The site considered here, on a transglutaminase-like domain-containing protein from Katanobacteria, mixes aromatic and aliphatic side chains with acidic and basic ones across a helix and its neighboring strands and loops. A binder faces the problem of covering nonpolar surface without stranding charged or hydrogen-bonding groups away from water. All structures and binding outcomes described below are computed predictions, and none comes from an experiment.

Target sequence: MEEFLKAGKQTEITPKITEIANSIEPTDFEFIIKALRWVNKNIKYPAPEGVEKNDIFRTRTADQIINDGFATGCTDFALVFIALARAKGIPTKYVEVIAKDYFADDPDKVRGHVFAECFINDEWWGVDPMNGNLKFNAKYPNYVVYARGVDSWDLGIYDMKSIREKFSQFAVEYNNKKASQTV

The starting design is a 69-residue minibinder with four helices: MTEDEKNEKLASEYLKELGGSSEFDSQLAKAIALFIKENNLSGSVEAVKEGFKDPKKFAEALKKVQEKQ

Co-folded model of the target and the binder:
Amino acid sequence: MEEFLKAGKQTEITPKITEIANSIEPTDFEFIIKALRWVNKNIKYPAPEGVEKNDIFRTRTADQIINDGFATGCTDFALVFIALARAKGIPTKYVEVIAKDYFADDPDKVRGHVFAECFINDEWWGVDPMNGNLKFNAKYPNYVVYARGVDSWDLGIYDMKSIREKFSQFAVEYNNKKASQTV
Amino acid sequence: MTEDEKNEKLASEYLKELGGSSEFDSQLAKAIALFIKENNLSGSVEAVKEGFKDPKKFAEALKKVQEKQ
Repeated sequence: MEEFLKAGKQTEITPKITEIANSIEPTDFEFIIKALRWVNKNIKYPAPEGVEKNDIFRTRTADQIINDGFATGCTDFALVFIALARAKGIPTKYVEVIAKDYFADDPDKVRGHVFAECFINDEWWGVDPMNGNLKFNAKYPNYVVYARGVDSWDLGIYDMKSIREKFSQFAVEYNNKKASQTV
Repeated sequence: MTEDEKNEKLASEYLKELGGSSEFDSQLAKAIALFIKENNLSGSVEAVKEGFKDPKKFAEALKKVQEKQ
């Protein structure tokens, strides 16, 4: 669990992040609920007009997102939430998923999402920081989890090019397994 | 007012203290209400907060609510 208490470079725990986390009263579930509300209240979405979303896709740290005050998508919400939870001493995973109903032969049509997973009382709880949802036992029946890690940069995803490469590689592996299972 | 209605009102009050609302977090509101009922926490928001210090029992209530989805 200590691996998921330590910040990655994208989720660096700055003094500002520590201050925010400490302003939130400290029981495990109360913190998670309040932190979800803090993120949704303080991080605007959609991004302001004039922001080139593809240019900043996966390029900002949690601290930069807080200072900028807006998210471009699910990852930005998750990075802020994860940094806050880890600053409060809650082991928290960064979780990349792909929607099952768009897991087709065309990698460009694959839809991704990002969850967080918090360790509370010997159980992992799935969290959707963008939508403010808490899920028991970190199960996602409409998604395939393809990566878990510290943050996006830890997983080797830095921009649109790198995520397309990851999706293409995983889509081939997934479709190969699906074809062999139907035989 | 029934006991269930009292627990739902208290759950809504506590959820507002956490920065949520039962309008946008109906599943969470239901789980808090069930947590209150099953653990005899109907006295006040303070009783509910004290009960949340042992989150295992809340986890049980949340699981029951989610299994009805």

Each trial makes one mutation in the current lead, initially this starting design, and is judged against that lead.

In trial 1, with F52→N, the binder is predicted to hold the target far less firmly. Binder F52, in helix 3, lies against target F29 and E30, whereas the asparagine variant has no reliable bound pose. A small polar amide probably cannot replace the broad nonpolar surface of the ring. The mutation is dropped.

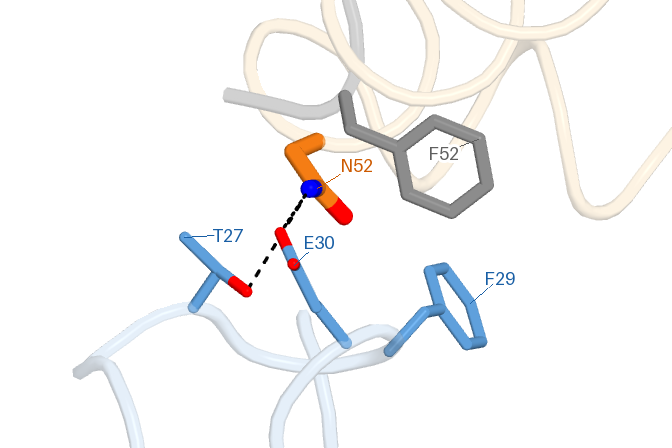
F52→N near target T27, F29 and E30, with the old side chain in gray, the new one in orange and target residues in blue. Dashes in these pictures mark polar contacts in a single prediction; the text follows the consensus of the predictions, so the two can differ.

In trial 2, E17→R presumably leaves the binder about on par with the current lead for binding. Neither residue at this helix 1 position keeps in contact with the target. The pose shifts: binder K49 gains a salt bridge to target E30 and binder P55 reaches target W125, while binder A59, L62 and Q66 lose packing on target F29, W125 and F136, respectively. These changes may offset each other, and the mutation is not kept.

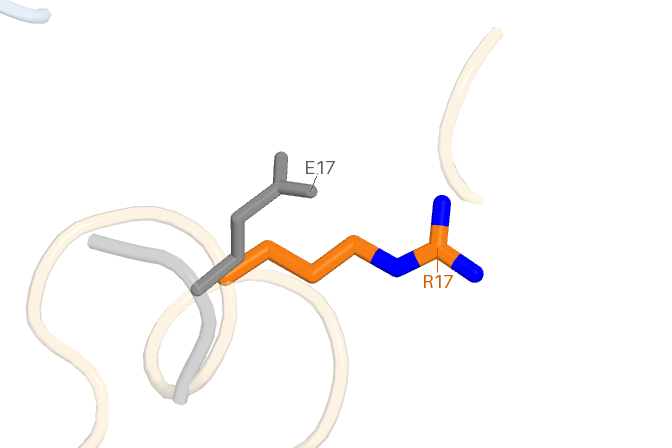
E17→R, with no target residue close enough to be drawn.

In trial 3, upon K49→I, the complex is expected to form about as readily. Binder K49, in helix 3, only grazes target E30, and isoleucine makes no lasting contact. Binder F24 gains packing on target N133 and L134, while binder Y14 loses its hydrogen bond and packing with target E30, and binder L18 leaves target I33. The exchange appears roughly even, and the lead is unchanged.

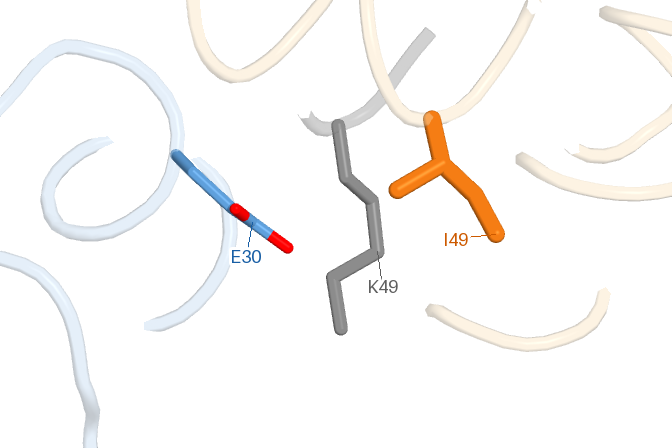
K49→I near target E30.

In trial 4, the L28→E mutant is predicted to bind less avidly than the current lead. Binder L28, in helix 2, rests on target I33, and with glutamate no dependable pose emerges. Placing a carboxylate against a hydrocarbon side chain likely costs hydration without supplying a partner for the charge. Leucine stays.

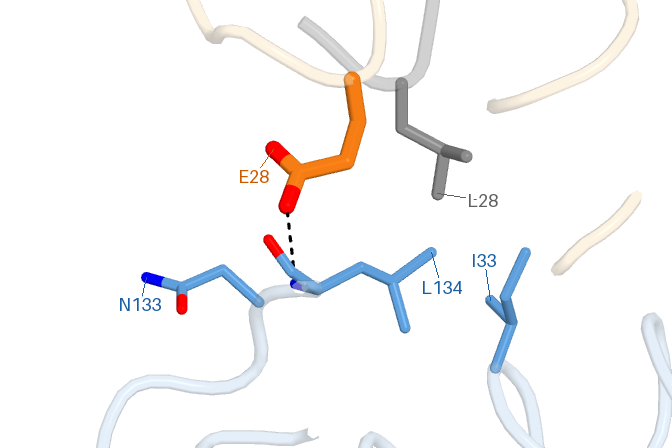
L28→E near target I33, N133 and L134.

In trial 5, the L62→Q variant looks like a worse binder in the prediction. Binder L62, in helix 4, packs against target W125 and L134, but the glutamine variant cannot be placed on the target with confidence. Although similar in size to leucine, glutamine ends in an amide that presumably suits this nonpolar patch poorly. It is not adopted.

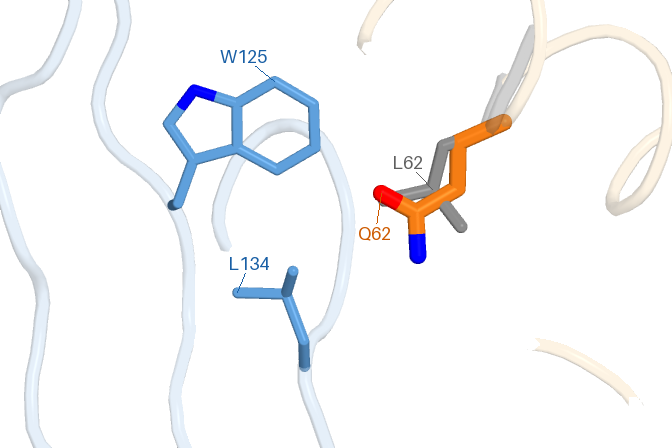
L62→Q near target W125 and L134, with the variant laid onto the earlier design's pose.

In trial 6, with F24→K, the modelled binder holds the target more firmly. Neither side chain at this loop position touches the target consistently, and binder L62 and Q66 lose their packing and backbone hydrogen bond, respectively, with target L134. The contacts do not explain the gain, though lysine may suit an unengaged position better than an aromatic ring does. This variant becomes the current lead.

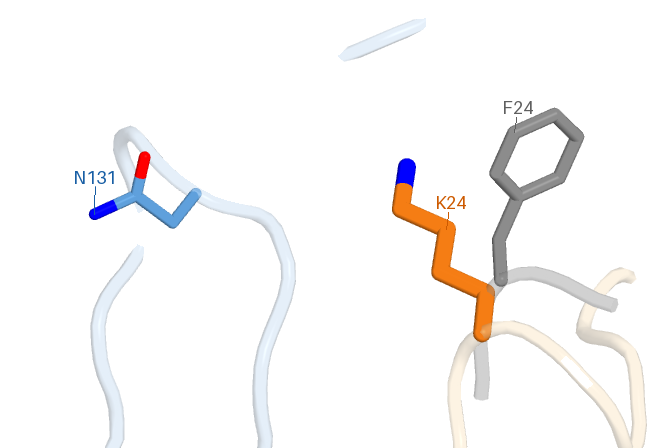
F24→K near target N131.

In trial 7, K56→E presumably makes the binder inferior to the current lead in binding. Both residues at this helix 4 position only brush target N121, and binder L62 regains packing on target L134. Charge reversal near target acids such as D28 and E123 could be unfavorable, but no lost contact accounts for the result. Lysine is retained.

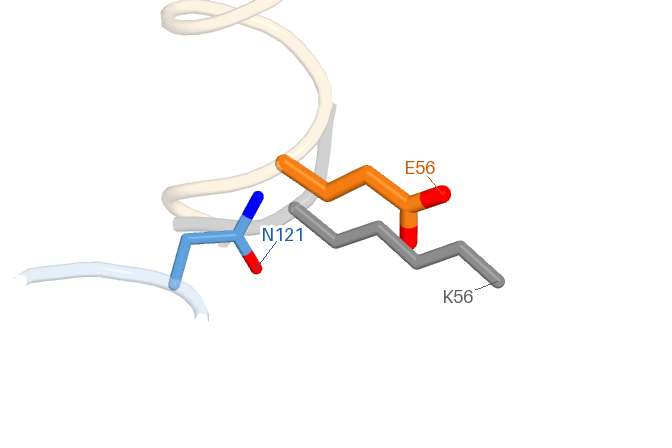
K56→E near target N121.

In trial 8, upon S26→K, the complex is predicted to form more readily. Neither residue at this helix 2 position has a persistent target contact, and no change appears elsewhere in the interface. Lysine generally favors helices more than serine, so the benefit may arise within the binder. The mutation joins F24→K in the current lead.

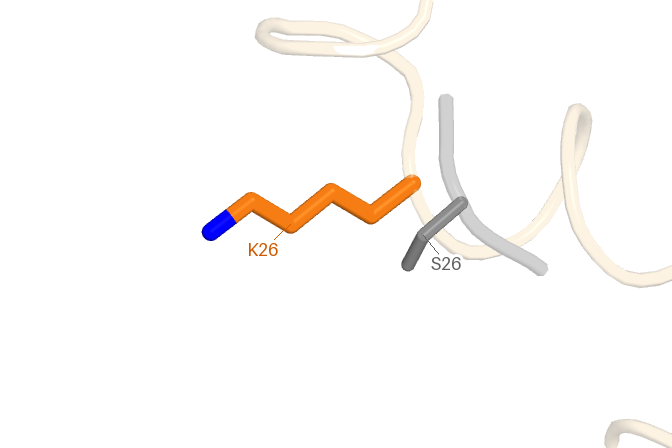
S26→K, with no target residue near enough to be shown.

In trial 9, the G43→S mutant is expected to bind far less avidly. Binder G43 sits in a loop and makes no regular target contact, yet the serine variant lacks a credible pose. Glycine can adopt backbone angles that strain other residues, so the substitution may disturb a turn that positions the helices. Glycine stays.

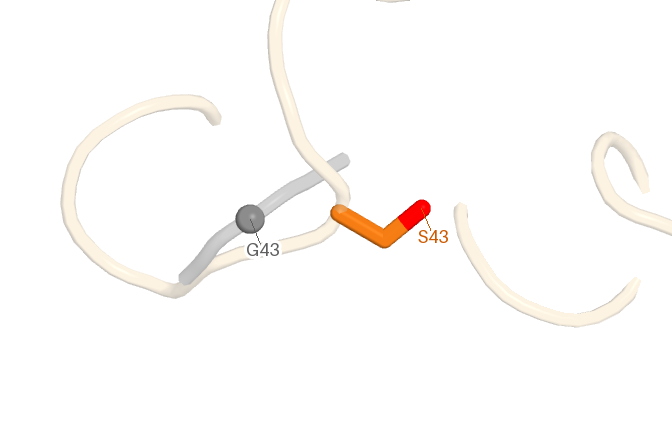
G43→S, with the variant laid onto the earlier design's pose and no target residue close enough to be drawn.

In trial 10, the K53→S variant looks like a worse binder than the current lead by computation. Binder K53, in helix 3, lies against target T27, a contact that serine does not maintain. A salt bridge between binder K49 and target E25 also disappears. The long lysine side chain probably supplies reach at this edge of the site, and it is kept.

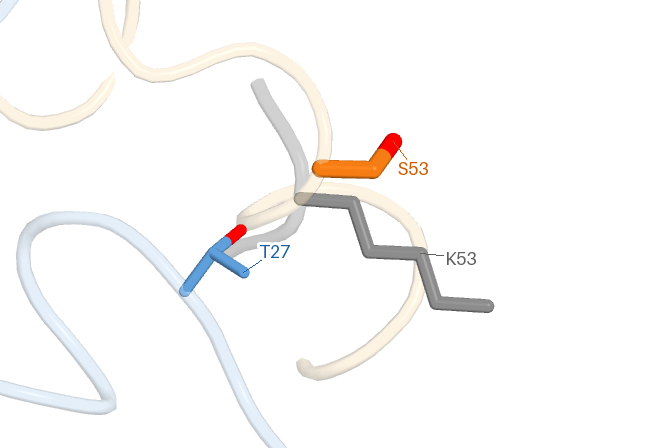
K53→S near target T27.

In trial 11, with K56→V, the binder is predicted to hold the target much less firmly. Valine, like lysine, makes only glancing contact with target N121, so the contacts leave the loss unexplained. Charge alone is unlikely to be the reason, since glutamate here does less harm. The β-branched valine may additionally unsettle helix 4, and it is discarded.

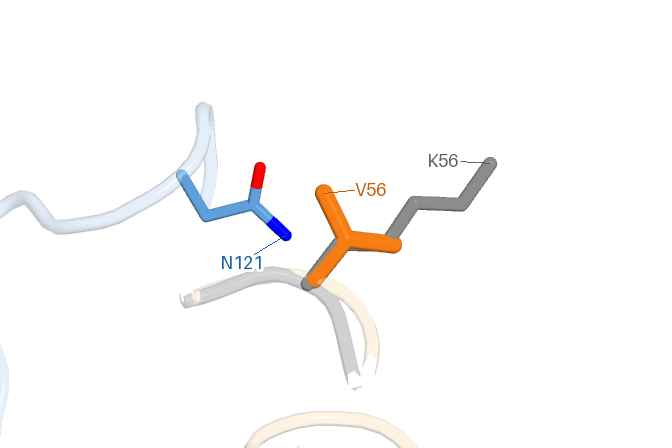
K56→V near target N121.

In trial 12, D25→W presumably makes the binder far inferior in binding the target. Binder D25, in a loop, forms a salt bridge with target R37, while the tryptophan variant yields no trustworthy pose. Loss of the charge pair, crowding by the indole or an altered loop could each contribute. The lead keeps its aspartate.

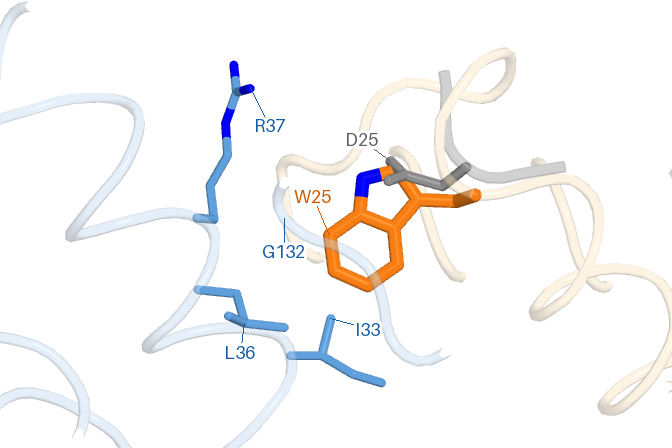
D25→W near target I33, L36, R37 and G132.

In trial 13, upon Y14→Q, the complex is computed to form far less readily. Binder Y14, in helix 1, hydrogen-bonds to target E30, and with glutamine the binder's placement becomes uncertain. Because K49→I loses that bond without an evident penalty, the ring may matter more for the binder's own packing than for this contact. Tyrosine is retained.

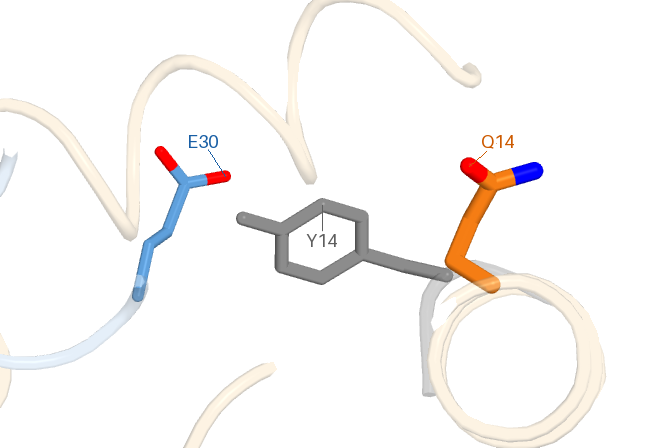
Y14→Q near target E30, with the variant laid onto the earlier design's pose.

In trial 14, the Q69→E mutant is predicted to bind far more avidly than the current lead. The binder's C-terminal glutamine has no stable target contact, and glutamate only lightly touches target K135, though their opposite charges may attract.

More changes occur elsewhere. Binder Q27 now packs on target K135 and hydrogen-bonds to the backbone of target F136, and the backbone of binder G19 hydrogen-bonds to target R37. Binder D25 gives up its salt bridge to target R37, and binder Q66 its packing on target F136. The gain plausibly reflects this rearrangement more than the glutamate's own contact. The current lead becomes F24→K + S26→K + Q69→E.

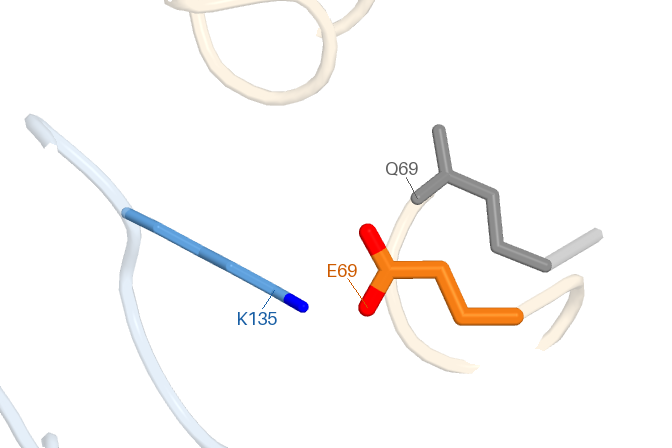
Q69→E near target K135.

In trial 15, the Q27→R variant looks like a much worse binder in the model. Binder Q27, in helix 2, packs on target K135 and F136 and hydrogen-bonds to the latter's backbone, but arginine keeps only the packing on F136. Binder D25 and L28 also leave target L134, although binder Q66 returns to target F136. A neutral amide probably fits this backbone better than a longer cation beside target K135. Glutamine stays.

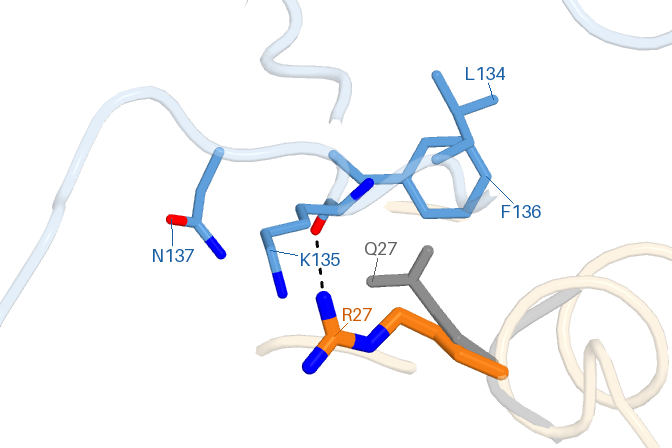
Q27→R near target L134, K135, F136 and N137.

In trial 16, with P55→H, the binder is expected to hold the target far less firmly. Binder P55, early in helix 4, rests on target F29. Histidine preserves that contact, adds packing and a hydrogen bond with target D28, and makes a backbone hydrogen bond with target N121. However, binder Q27 loses its hold on target K135 and F136. The larger residue may tilt the binder, gaining locally at the expense of the opposite edge. The mutation is dropped.

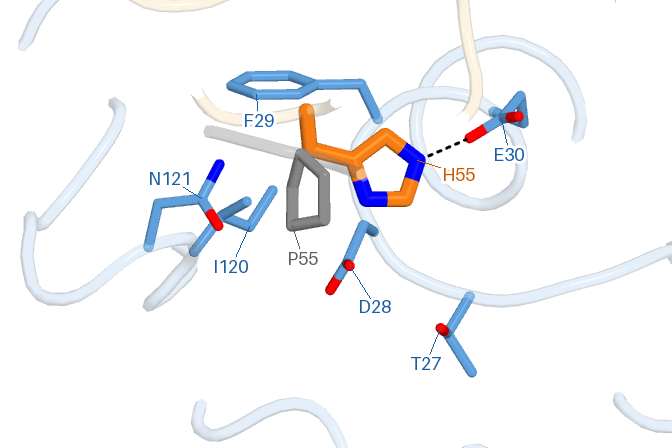
P55→H near target D28, F29, E30 and N121.

In trial 17, L62→Y presumably makes the binder far inferior to the current lead in binding. Binder L62 now nestles among target F29, W125 and F136. Tyrosine keeps only W125 of these, instead packing on target L134 and hydrogen-bonding to its backbone, while binder Q27 and L28 both lose target F136. Together with L62→Q, this suggests that the position needs a nonpolar side chain of moderate size. Leucine is kept.

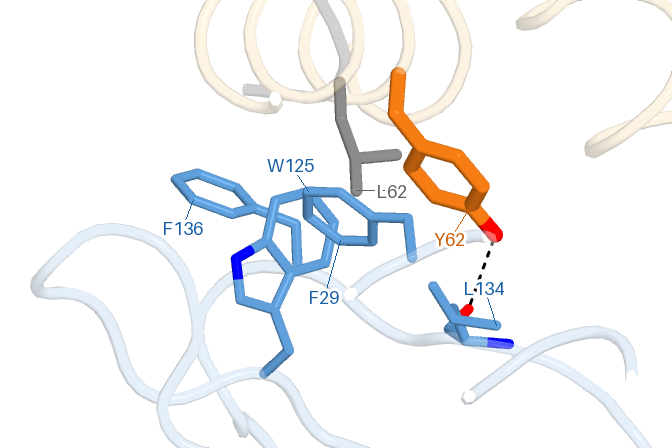
L62→Y among target F29, W125, L134 and F136.

In trial 18, upon L28→W, the complex is predicted to form much less readily. Binder L28 contacts target I33, L134 and F136, and tryptophan trades F136 for target F29. The binder's D25 salt bridge to target R37 and Q66 packing on target F136 return, but binder G19 loses its hydrogen bond to target R37 and binder K53 leaves target T27. The indole appears too bulky where glutamate appears too polar, and the lead is unchanged.

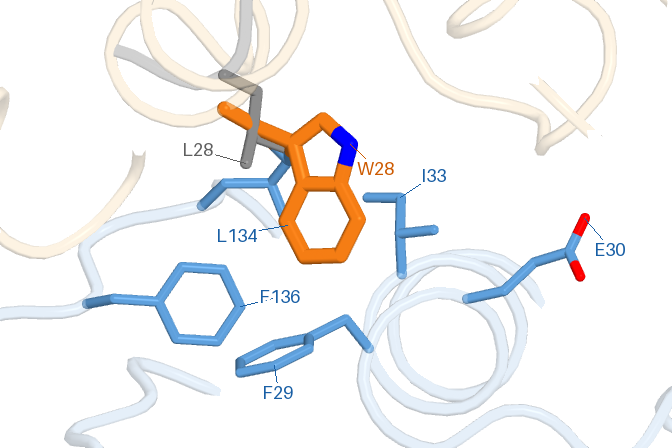
L28→W near target F29, I33, L134 and F136.

The best design overall is F24→K + S26→K + Q69→E, predicted to bind far better than the starting design and modelled with a confident interface.

Final sequence: MTEDEKNEKLASEYLKELGGSSEKDKQLAKAIALFIKENNLSGSVEAVKEGFKDPKKFAEALKKVQEKE

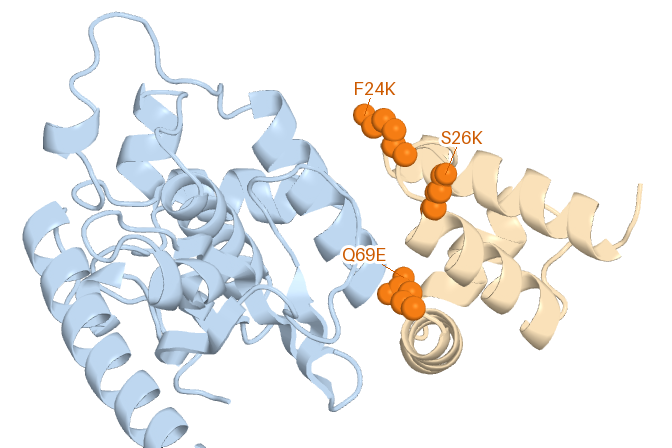
The whole final complex, with the target in pale blue, the binder in pale orange and the side chains that differ from the start as orange spheres.

For this target, the predictions favor closely fitted nonpolar side chains over target F29, I33, W125, L134 and F136. On the binder, that means an aromatic ring at position 52, a compact proline at 55, and leucines at 28 and 62, where both the polar and the bulkier replacements fare worse. Binder L18, F58 and A59 extend this surface, though they are not tested by mutation.

Around the rim, the predictions favor a neutral amide at binder position 27 to meet the backbone of target F136, a long side chain at 53 to reach target T27, and an acid at 69 near target K135. The final model also has hydrogen bonds from binder Q66 to the target F136 backbone and between the binder G19 backbone and target R37, and a salt bridge between binder K63 and target E123.

Lysines at binder positions 24, 26 and 56 are preferred despite little or no target contact, and Y14, D25 and G43 are best left in place. The predictions argue against introducing polar groups or extra bulk into the nonpolar center, and against pursuing a new hydrogen bond at the cost of existing contacts with target F136.